The starting design was an antibody Fv modelled against a bacterial spore germination immunoglobulin-like domain-containing protein from Chloroflexota, with heavy CDR2 lying along a target strand and the light loops over an arginine-rich patch.

Target: MEFFFPEDNLVRAVPEETHIQTLNAEAYPDGRRVRVNIDITPFQKRPHIEVTLNDGEGEEVASTSFVEPMSWKLEFTMHIRGEIRNPYTLNAKLYYPDDGPSDEPRSITFEVNPPVETAE

Starting design: VH: QVQLVQSGAEVKKPGASVKVSCKGSGYNFIDSEIHWVRQAPGQRLEWIGEIDPKQNAIKYNQKFKGRVTLTVDISASTAYMELSSLRSEDTAVYYCARLVKLGKFYALDIWGQGTLVTVSS VL: DVVMTQSPLSLPVTPGEPASISCRSSQSAVDSDGLTHLNWYLQKPGQSPQLLIYGASNRLSGVPDRFSGSGSGTDFTLKISRVEAEDVGVYYCMQNLGEPFTFGQGTKVEIK

Computed backbone of the complex, before any changes:
């Protein structure tokens, strides 16, 4: 039996009050993938989010752009290119284009520790 | 029958832009990423980027970032690739392909027929 | 970027004979769950690429069993047990573990 839920009374923010609330990154043990979770203030107008990942030498090794996503909860995987160079910095910026408001950028720093290959 | 049908060949001058369309049919369009790949004469296949219609999440090969724009029109089941500031080295066949889950793997199983873009003065 | 290197680049074959194509990646294509993200494509003359093998060794439904893929880590092989005229074209390996996704140079298989 399906249960009907009434519409949520959630108050949605205007662009000036729309922010990244949480930014989490979990590195996979393979050293190639990072699972990213972003929670955003429930919004009236869909924002843009630019996500970049930089290695320990400051090189951008992955990026993802969200253009007006439908959800304020984003979960996705980023793929690291190149050799591992710790530490990594994940940067996320929420903004509205065409001179619209921009949230303060968020960043988190983490290490990637792949399994050591065993000699035979 | 799953198909991706692309727009026709284009001839452009250097500095112009081109917009290639890719219409999907026979599947639920929002369930699969659309990837773009090109093949210049005598060159290997080159991945341009991808768009996830469900999240409207876009990833670009860094080589093309700043010149390429990927979009979708979900109501038309159509993906678009726009490449700006064209140069002669952008002459290539441009393909769209869908990414599907095959067991635990992902692969580009269905490709469009390709769109020849010729950039000449 | 992960560099995919194919060998040979040109492979003339007598019909009915086997063919073997090597692909090497500059980085492992194996994820932390042990899954290998290596695909093989055939581009027949005048056609778009078609998927043959995914996950290094899995044939796509409808692909003849004369095609087989093997390998793990950085070294991969596509074998055709008995080449037929319809198998001519350019074969590409492709990795999709790391972005950008990258293809090998291609191996052109021809009937001699």
């Amino acid at each position: 039996m399906e249960f009907f839920f009434p519409e949520d009374n959630l108050v949605r923010a205007v662009p000036e009050e729309t922010h990244i609330q949480t930014l989490n990154a979990e590195a996979y043990p393979d050293g190639r993938r990072v699972r990213v979770n972003i929670d955003i203030t429930p919004f009236q107008k869909r924002p843009h989010i630019e996500v970049t990942l930089n290695d320990g030498e400051g090189e951008e090794v992955a990026s993802t752009s969200f253009v007006e996503p439908m959800s304020w909860k984003l979960e996705f995987t980023m793929h690291i290119r190149g050799e591992i160079r710790n530490p990594y910095t994940l940067n996320a910026k929420l903004y509205y284009p065409d001179d619209g408001p921009s949230d303060e950028p968020r960043s988190i720093t983490f290490e990637v520790n792949p399994p050591v290959e065993t000699a035979e | 029958q799953v198909q991706l049908v692309q727009s026709g060949a284009e001839v452009k001058k250097p500095g112009a832009s081109v917009k290639v369309s890719c219409k999907g049919s026979g599947y639920n369009f929002i369930d699969s990423e659309i990837h773009w790949v090109r093949q210049a004469p005598g060159q290997r296949l080159e991945w341009i980027g991808e768009i996830d219609p469900k999240q409207n999440a876009i990833k670009y090969n860094q080589k093309f970032k700043g010149r390429v724009t990927l979009t979708v029109d979900i109501s038309a089941s159509t993906a678009y690739m726009e490449l700006s500031s064209l140069r002669s080295e952008d002459t290539a066949v441009y393909y769209c392909a869908r990414l599907v889950k095959l067991g635990k793997f992902y692969a580009l199983d269905i490709w469009g027929q390709g769109t020849l873009v010729t950039v000449s003065s | 970027d992960v560099v995919m290197t194919q060998s040979p680049l040109s492979l003339p074959v007598t019909p009915g004979e086997p063919a073997s194509i090597s692909c090497r990646s500059s980085q492992s294509a194996v994820d932390s769950d042990g899954l290998t993200h290596l695909n093989w494509y055939l581009q027949k003359p005048g056609q778009s690429p078609q998927l043959l093998i995914y996950g290094a060794s899995n044939r796509l439904s409808g692909v003849p069993d004369r095609f087989s893929g093997s390998g793990s880590g950085t070294d991969f092989t596509l074998k055709i047990s008995r080449v037929e005229a319809e198998d001519v074209g350019v074969y590409y390996c492709m990795q999709n573990l790391g972005e950008p996704f990258t293809f090998g140079q291609g191996t052109k298989v021809e009937i001699k």

Numbering is sequential along each chain, and residues not marked heavy or light belong to the target. Heavy N56 and I58 paired backbone to backbone with target V67 and S65, while heavy K65 formed salt bridges with target E50 and E60. The light chain met target D30, R32, R33, H79 and R81. All structures, gains and losses described here were computed, not measured.

The first design, light S32K, scored far below the start. Light S32 had rested against target P29 and D30, hydrogen-bonding to D30 through its backbone. With lysine, no reliable pose emerged; a long cation may fit poorly so near R33.

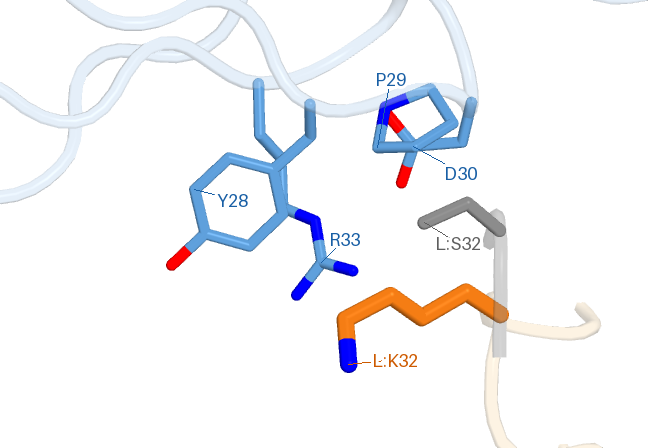
Light S32K near target Y28, P29, D30 and R33, with the old side chain gray, the new one orange and the target blue. Dashes in these pictures mark polar contacts in a single prediction; only those that persist from model to model count as bonds in the text.

Heavy A57Q/light L97P was predicted to improve binding and became the reference, the design on which further substitutions were made. Heavy Q57 kept alanine's contact with target F66 and added a hydrogen bond to T64. Light P97 gave up leucine's packing against target R32 and R33 for a backbone hydrogen bond to H79. Heavy I58 and Q62 also gained strand contacts, although light D1 lost its salt bridge to R81. Closer strand engagement may explain the gain, but neither substitution could be credited alone.

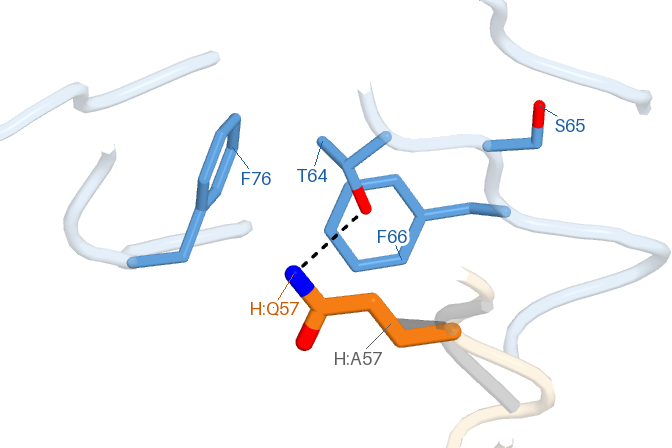
Heavy A57Q beside target T64, S65, F66 and F76.

Heavy K59P was strongly disfavored by the calculation. The lysine had lain against T64 and hydrogen-bonded to the T77 backbone, whereas the proline design could not be placed with confidence. Proline lacks that reach and may also distort the adjoining backbone pairing.

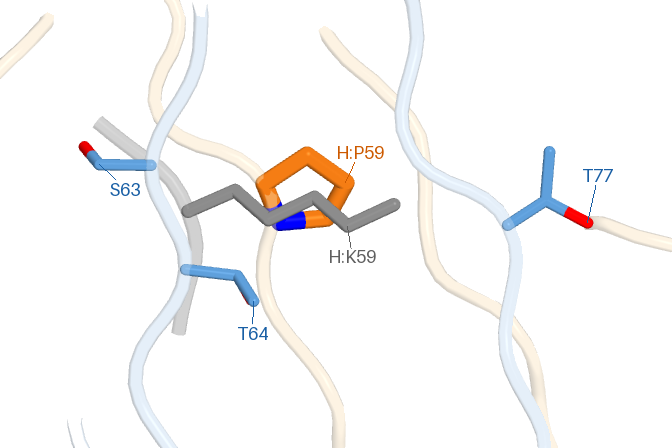
Heavy K59P with target S63, T64 and T77.

Light Q27E was predicted to boost binding and was carried forward. Glutamine had hydrogen-bonded to R32 and the G82 backbone. Glutamate preserved the G82 bond, made a salt bridge with R32 and lay against R81. A negative charge on a nearly unchanged shape plausibly suited the two arginines.

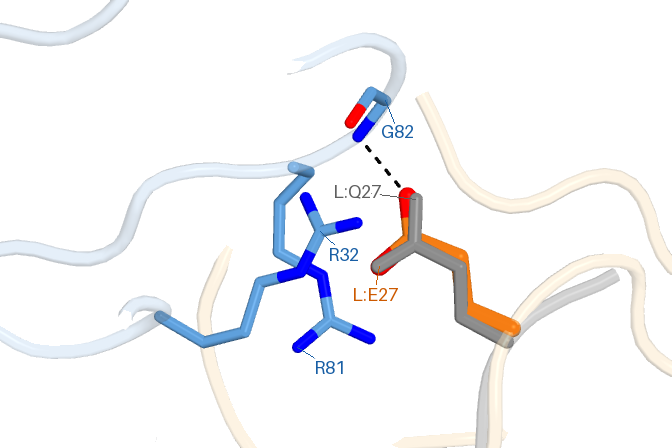
Light Q27E with target R32, R81 and G82.

Predicted binding was weaker with heavy Q57A/light E99L. Heavy A57 still touched target F66 but could not hydrogen-bond to T64, and heavy I58 lost its own bond to that threonine. Light L99 only grazed target R81, where glutamate had hydrogen-bonded to H79. Either loss of a polar side chain could have been responsible.

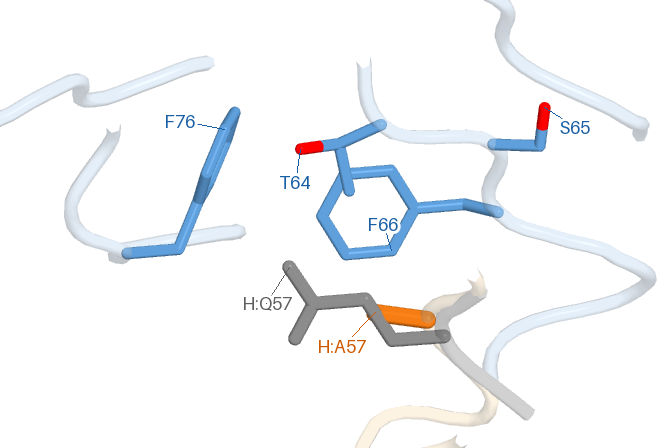
Heavy Q57A beside target T64, S65, F66 and F76.

Light G98Q scored far below the reference. Glycine had made only glancing contact with H79 and R81. Glutamine packed against R81, but heavy K59 and Q62 lost their hydrogen bonds to target T77 and E60. Making room for a side chain here may have shifted the whole Fv.

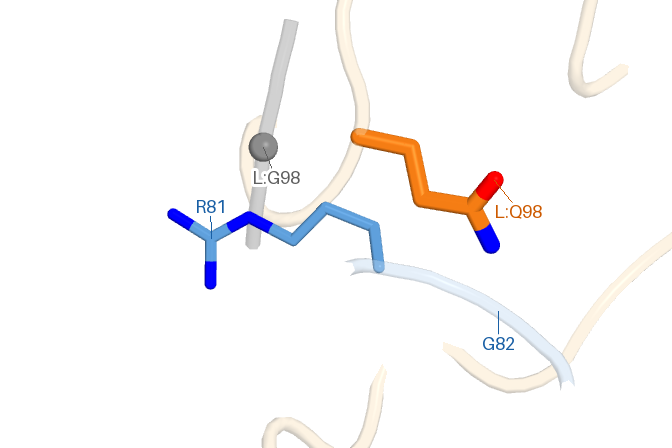
Light G98Q near target R81 and G82, with the old binder superposed on the new pose.

Light G98F was also predicted to diminish binding sharply. The ring reached R32, which glycine had not, while light E27 lost its bond to target G82 and heavy Q62 left target V61 and A62. With a polar and an aromatic residue faring alike, bulk or the loss of glycine's backbone freedom seemed the likely cause.

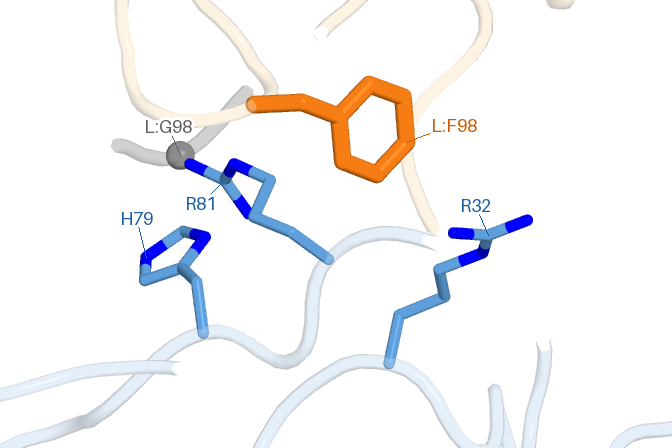
Light G98F among target R32, H79 and R81.

The calculation heavily disfavored heavy N56P/light D31Y, and no dependable pose was found. Heavy N56 had held target V67 through packing and hydrogen bonds, which proline, lacking both a backbone NH and a side-chain amide, would struggle to reproduce. Light D31 had formed a salt bridge with target R33 while sitting near the like-charged D30. This design could not separate the two effects.

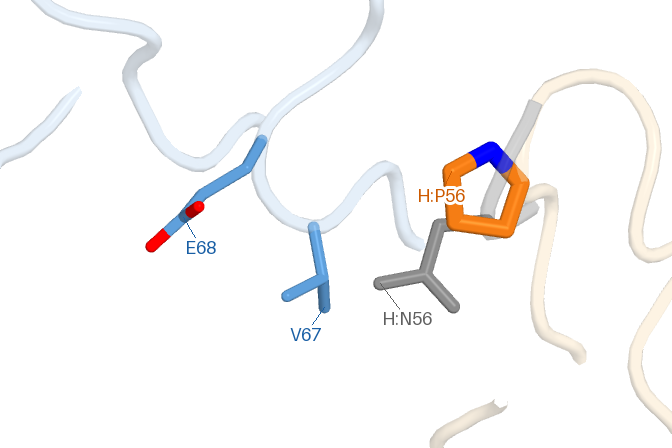
Heavy N56P next to target V67 and E68.

Heavy I58P was predicted to impair binding severely. Isoleucine had made backbone hydrogen bonds with T64 and S65 and leaned on V67. The proline design had no well-defined placement, probably because proline interrupts strand pairing.

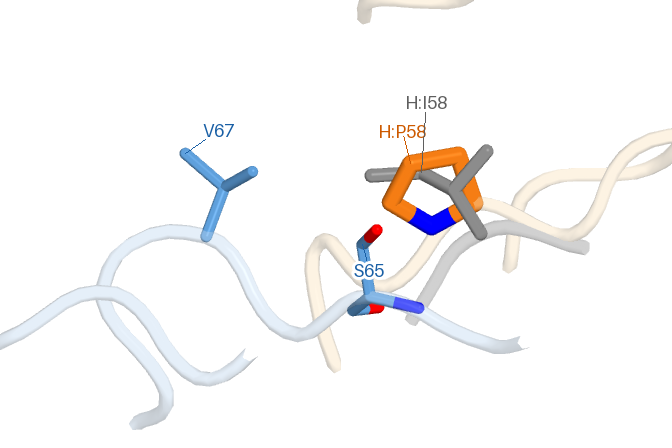
Heavy I58P near target S65 and V67, with the variant superposed on the earlier design's pose.

Light D31Y on its own scored far below the reference. Tyrosine exchanged the R33 salt bridge and the close approach to D30 for a hydrogen bond to R81, and heavy K65 lost its packing against target E60. The large ring may have been hard to accommodate. This substitution could therefore account for the earlier paired result, leaving the cost of heavy N56P unknown.

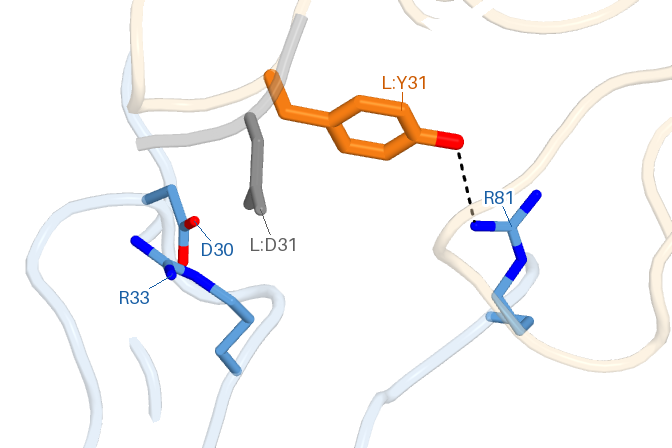
Light D31Y with target D30, R33 and R81.

With heavy K59S, predicted binding was weaker. Serine hydrogen-bonded to T64, but lysine's packing there and its bond to the T77 backbone were gone, as was some packing by heavy Q62 and K65. A short polar group apparently could not replace the long side chain.

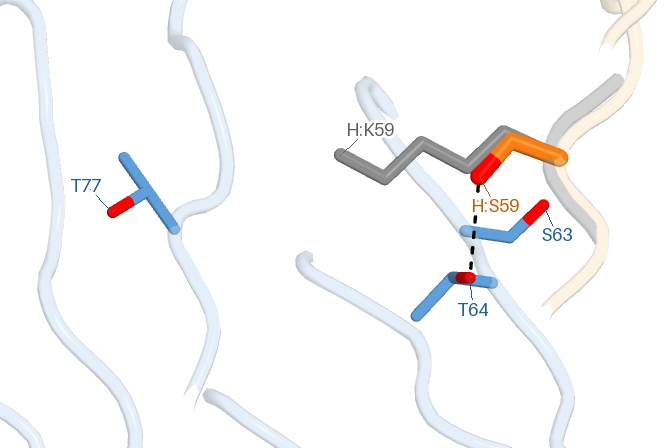
Heavy K59S with target S63, T64 and T77.

Heavy K59H/light G98E was strongly disfavored by the calculation. Histidine touched and hydrogen-bonded to T64 but, like serine, missed T77. Light E98 packed against target R81 without forming a salt bridge, and heavy Q62 again lost its bond to target E60. Both positions had been sensitive individually, so either substitution may have contributed.

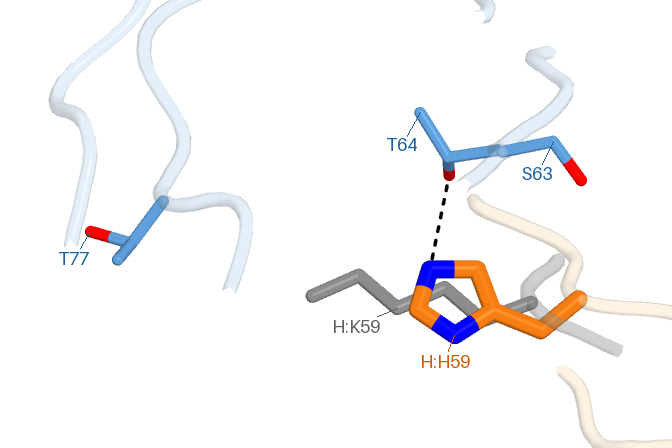
Heavy K59H with target S63, T64 and T77.

Light S32A scored above the reference and replaced it. Serine, by this stage, hydrogen-bonded to R33; alanine instead settled against D30. Neighbouring light D31 lost its salt bridge with target R33 but also its close approach to target D30. Relief of that repulsion may have outweighed the lost bonds, which suggests that light D31Y had suffered from more than a missing salt bridge.

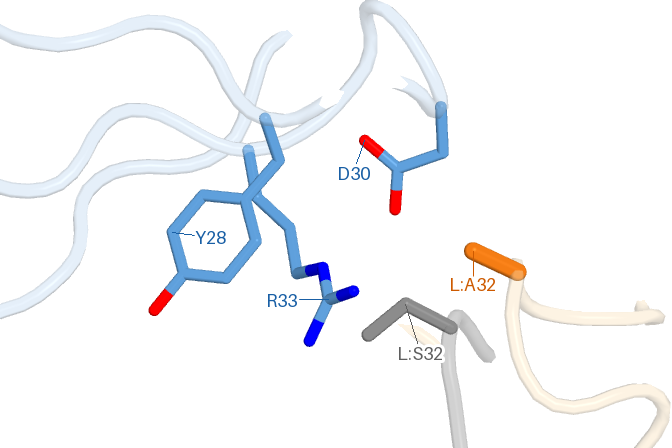
Light S32A near target Y28, D30 and R33.

The reversion light E27Q was predicted to diminish binding greatly. Glutamate had now been bridging both R32 and R81, and glutamine retained only the bond to G82. Light D31 also returned toward target D30. Since glutamate and glutamine are almost the same size, this was the cleanest evidence that charge mattered here.

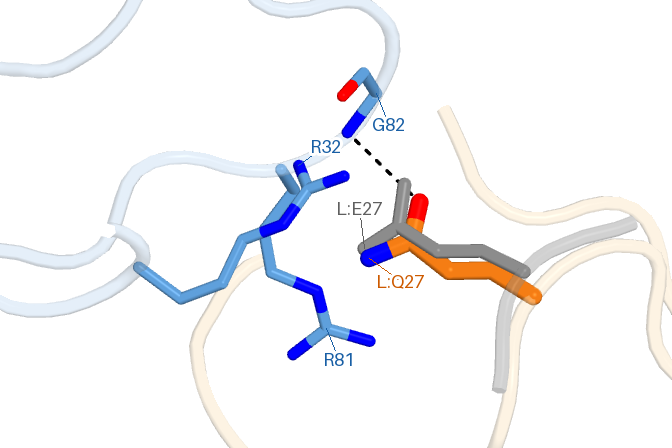
Light E27Q with target R32, R81 and G82.

Heavy Q57A/light E99L, repeated on the newer reference, scored far below it. The side-chain hydrogen bonds to target T64 and H79 disappeared again, leaving alanine against F66 and leucine merely brushing H79 and R81. Heavy I58 and Q62 lost strand contacts as before. Light D31 also moved back near target D30, possibly adding to the penalty.

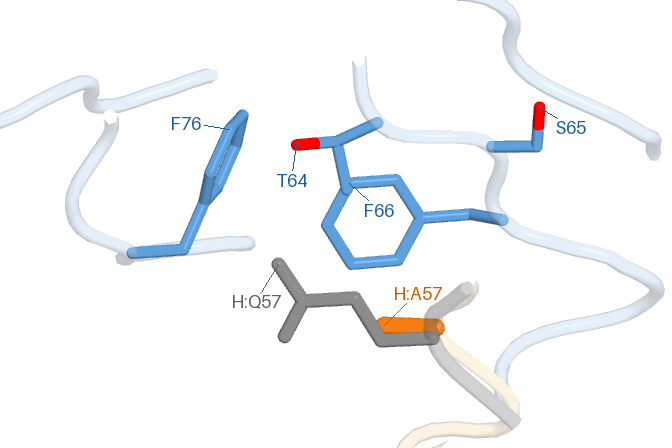
Heavy Q57A beside target T64, S65, F66 and F76.

Predicted binding was much weaker with light E27Q/P97L. Light Q27 lost both salt bridges and held no persistent contact, while light L97 only skimmed target R81, against which proline had packed. Light E27Q alone had already been very costly, so the proline's own contribution remained unresolved.

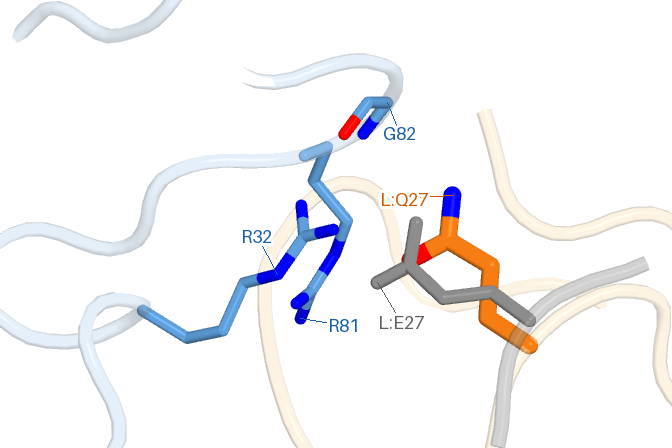
Light E27Q with target R32, R81 and G82.

The best design overall combined heavy A57Q with light Q27E/S32A/L97P. It scored far above the start, and its interface was predicted with moderate confidence.

Final design: VH: QVQLVQSGAEVKKPGASVKVSCKGSGYNFIDSEIHWVRQAPGQRLEWIGEIDPKQNQIKYNQKFKGRVTLTVDISASTAYMELSSLRSEDTAVYYCARLVKLGKFYALDIWGQGTLVTVSS VL: DVVMTQSPLSLPVTPGEPASISCRSSESAVDADGLTHLNWYLQKPGQSPQLLIYGASNRLSGVPDRFSGSGSGTDFTLKISRVEAEDVGVYYCMQNPGEPFTFGQGTKVEIK

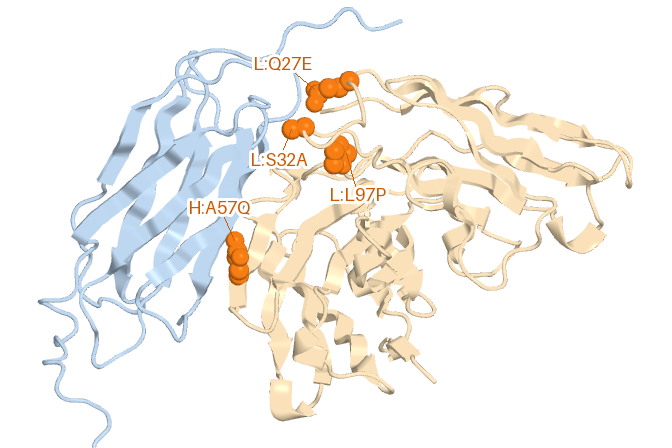
The final complex, with the target pale blue, the binder pale orange and side chains that differ from the start as orange spheres.

Against this target, the predictions favored a binder that paired with the T64 to V67 strand and brought negative charge to R32 and R81. Along the strand, that meant backbone pairing by heavy N56 and I58, and a long lysine at heavy 59 reaching target T77. Framework residues heavy Q62 and K65, never varied, supplied polar contacts around target E50, E60 and S63.

On the light side, the calculation preferred glutamate at light 27, a small alanine at light 32 and glycine at light 98, whose backbone ultimately hydrogen-bonded to target R81. Heavy Q57, light P97 and light E99 belonged to the favored arrangement, though they were tested only in pairs. The predictions argued against proline at heavy 58 or 59, a short side chain at heavy 59, a neutral amide at light 27, and large side chains at light 31, 32 or 98.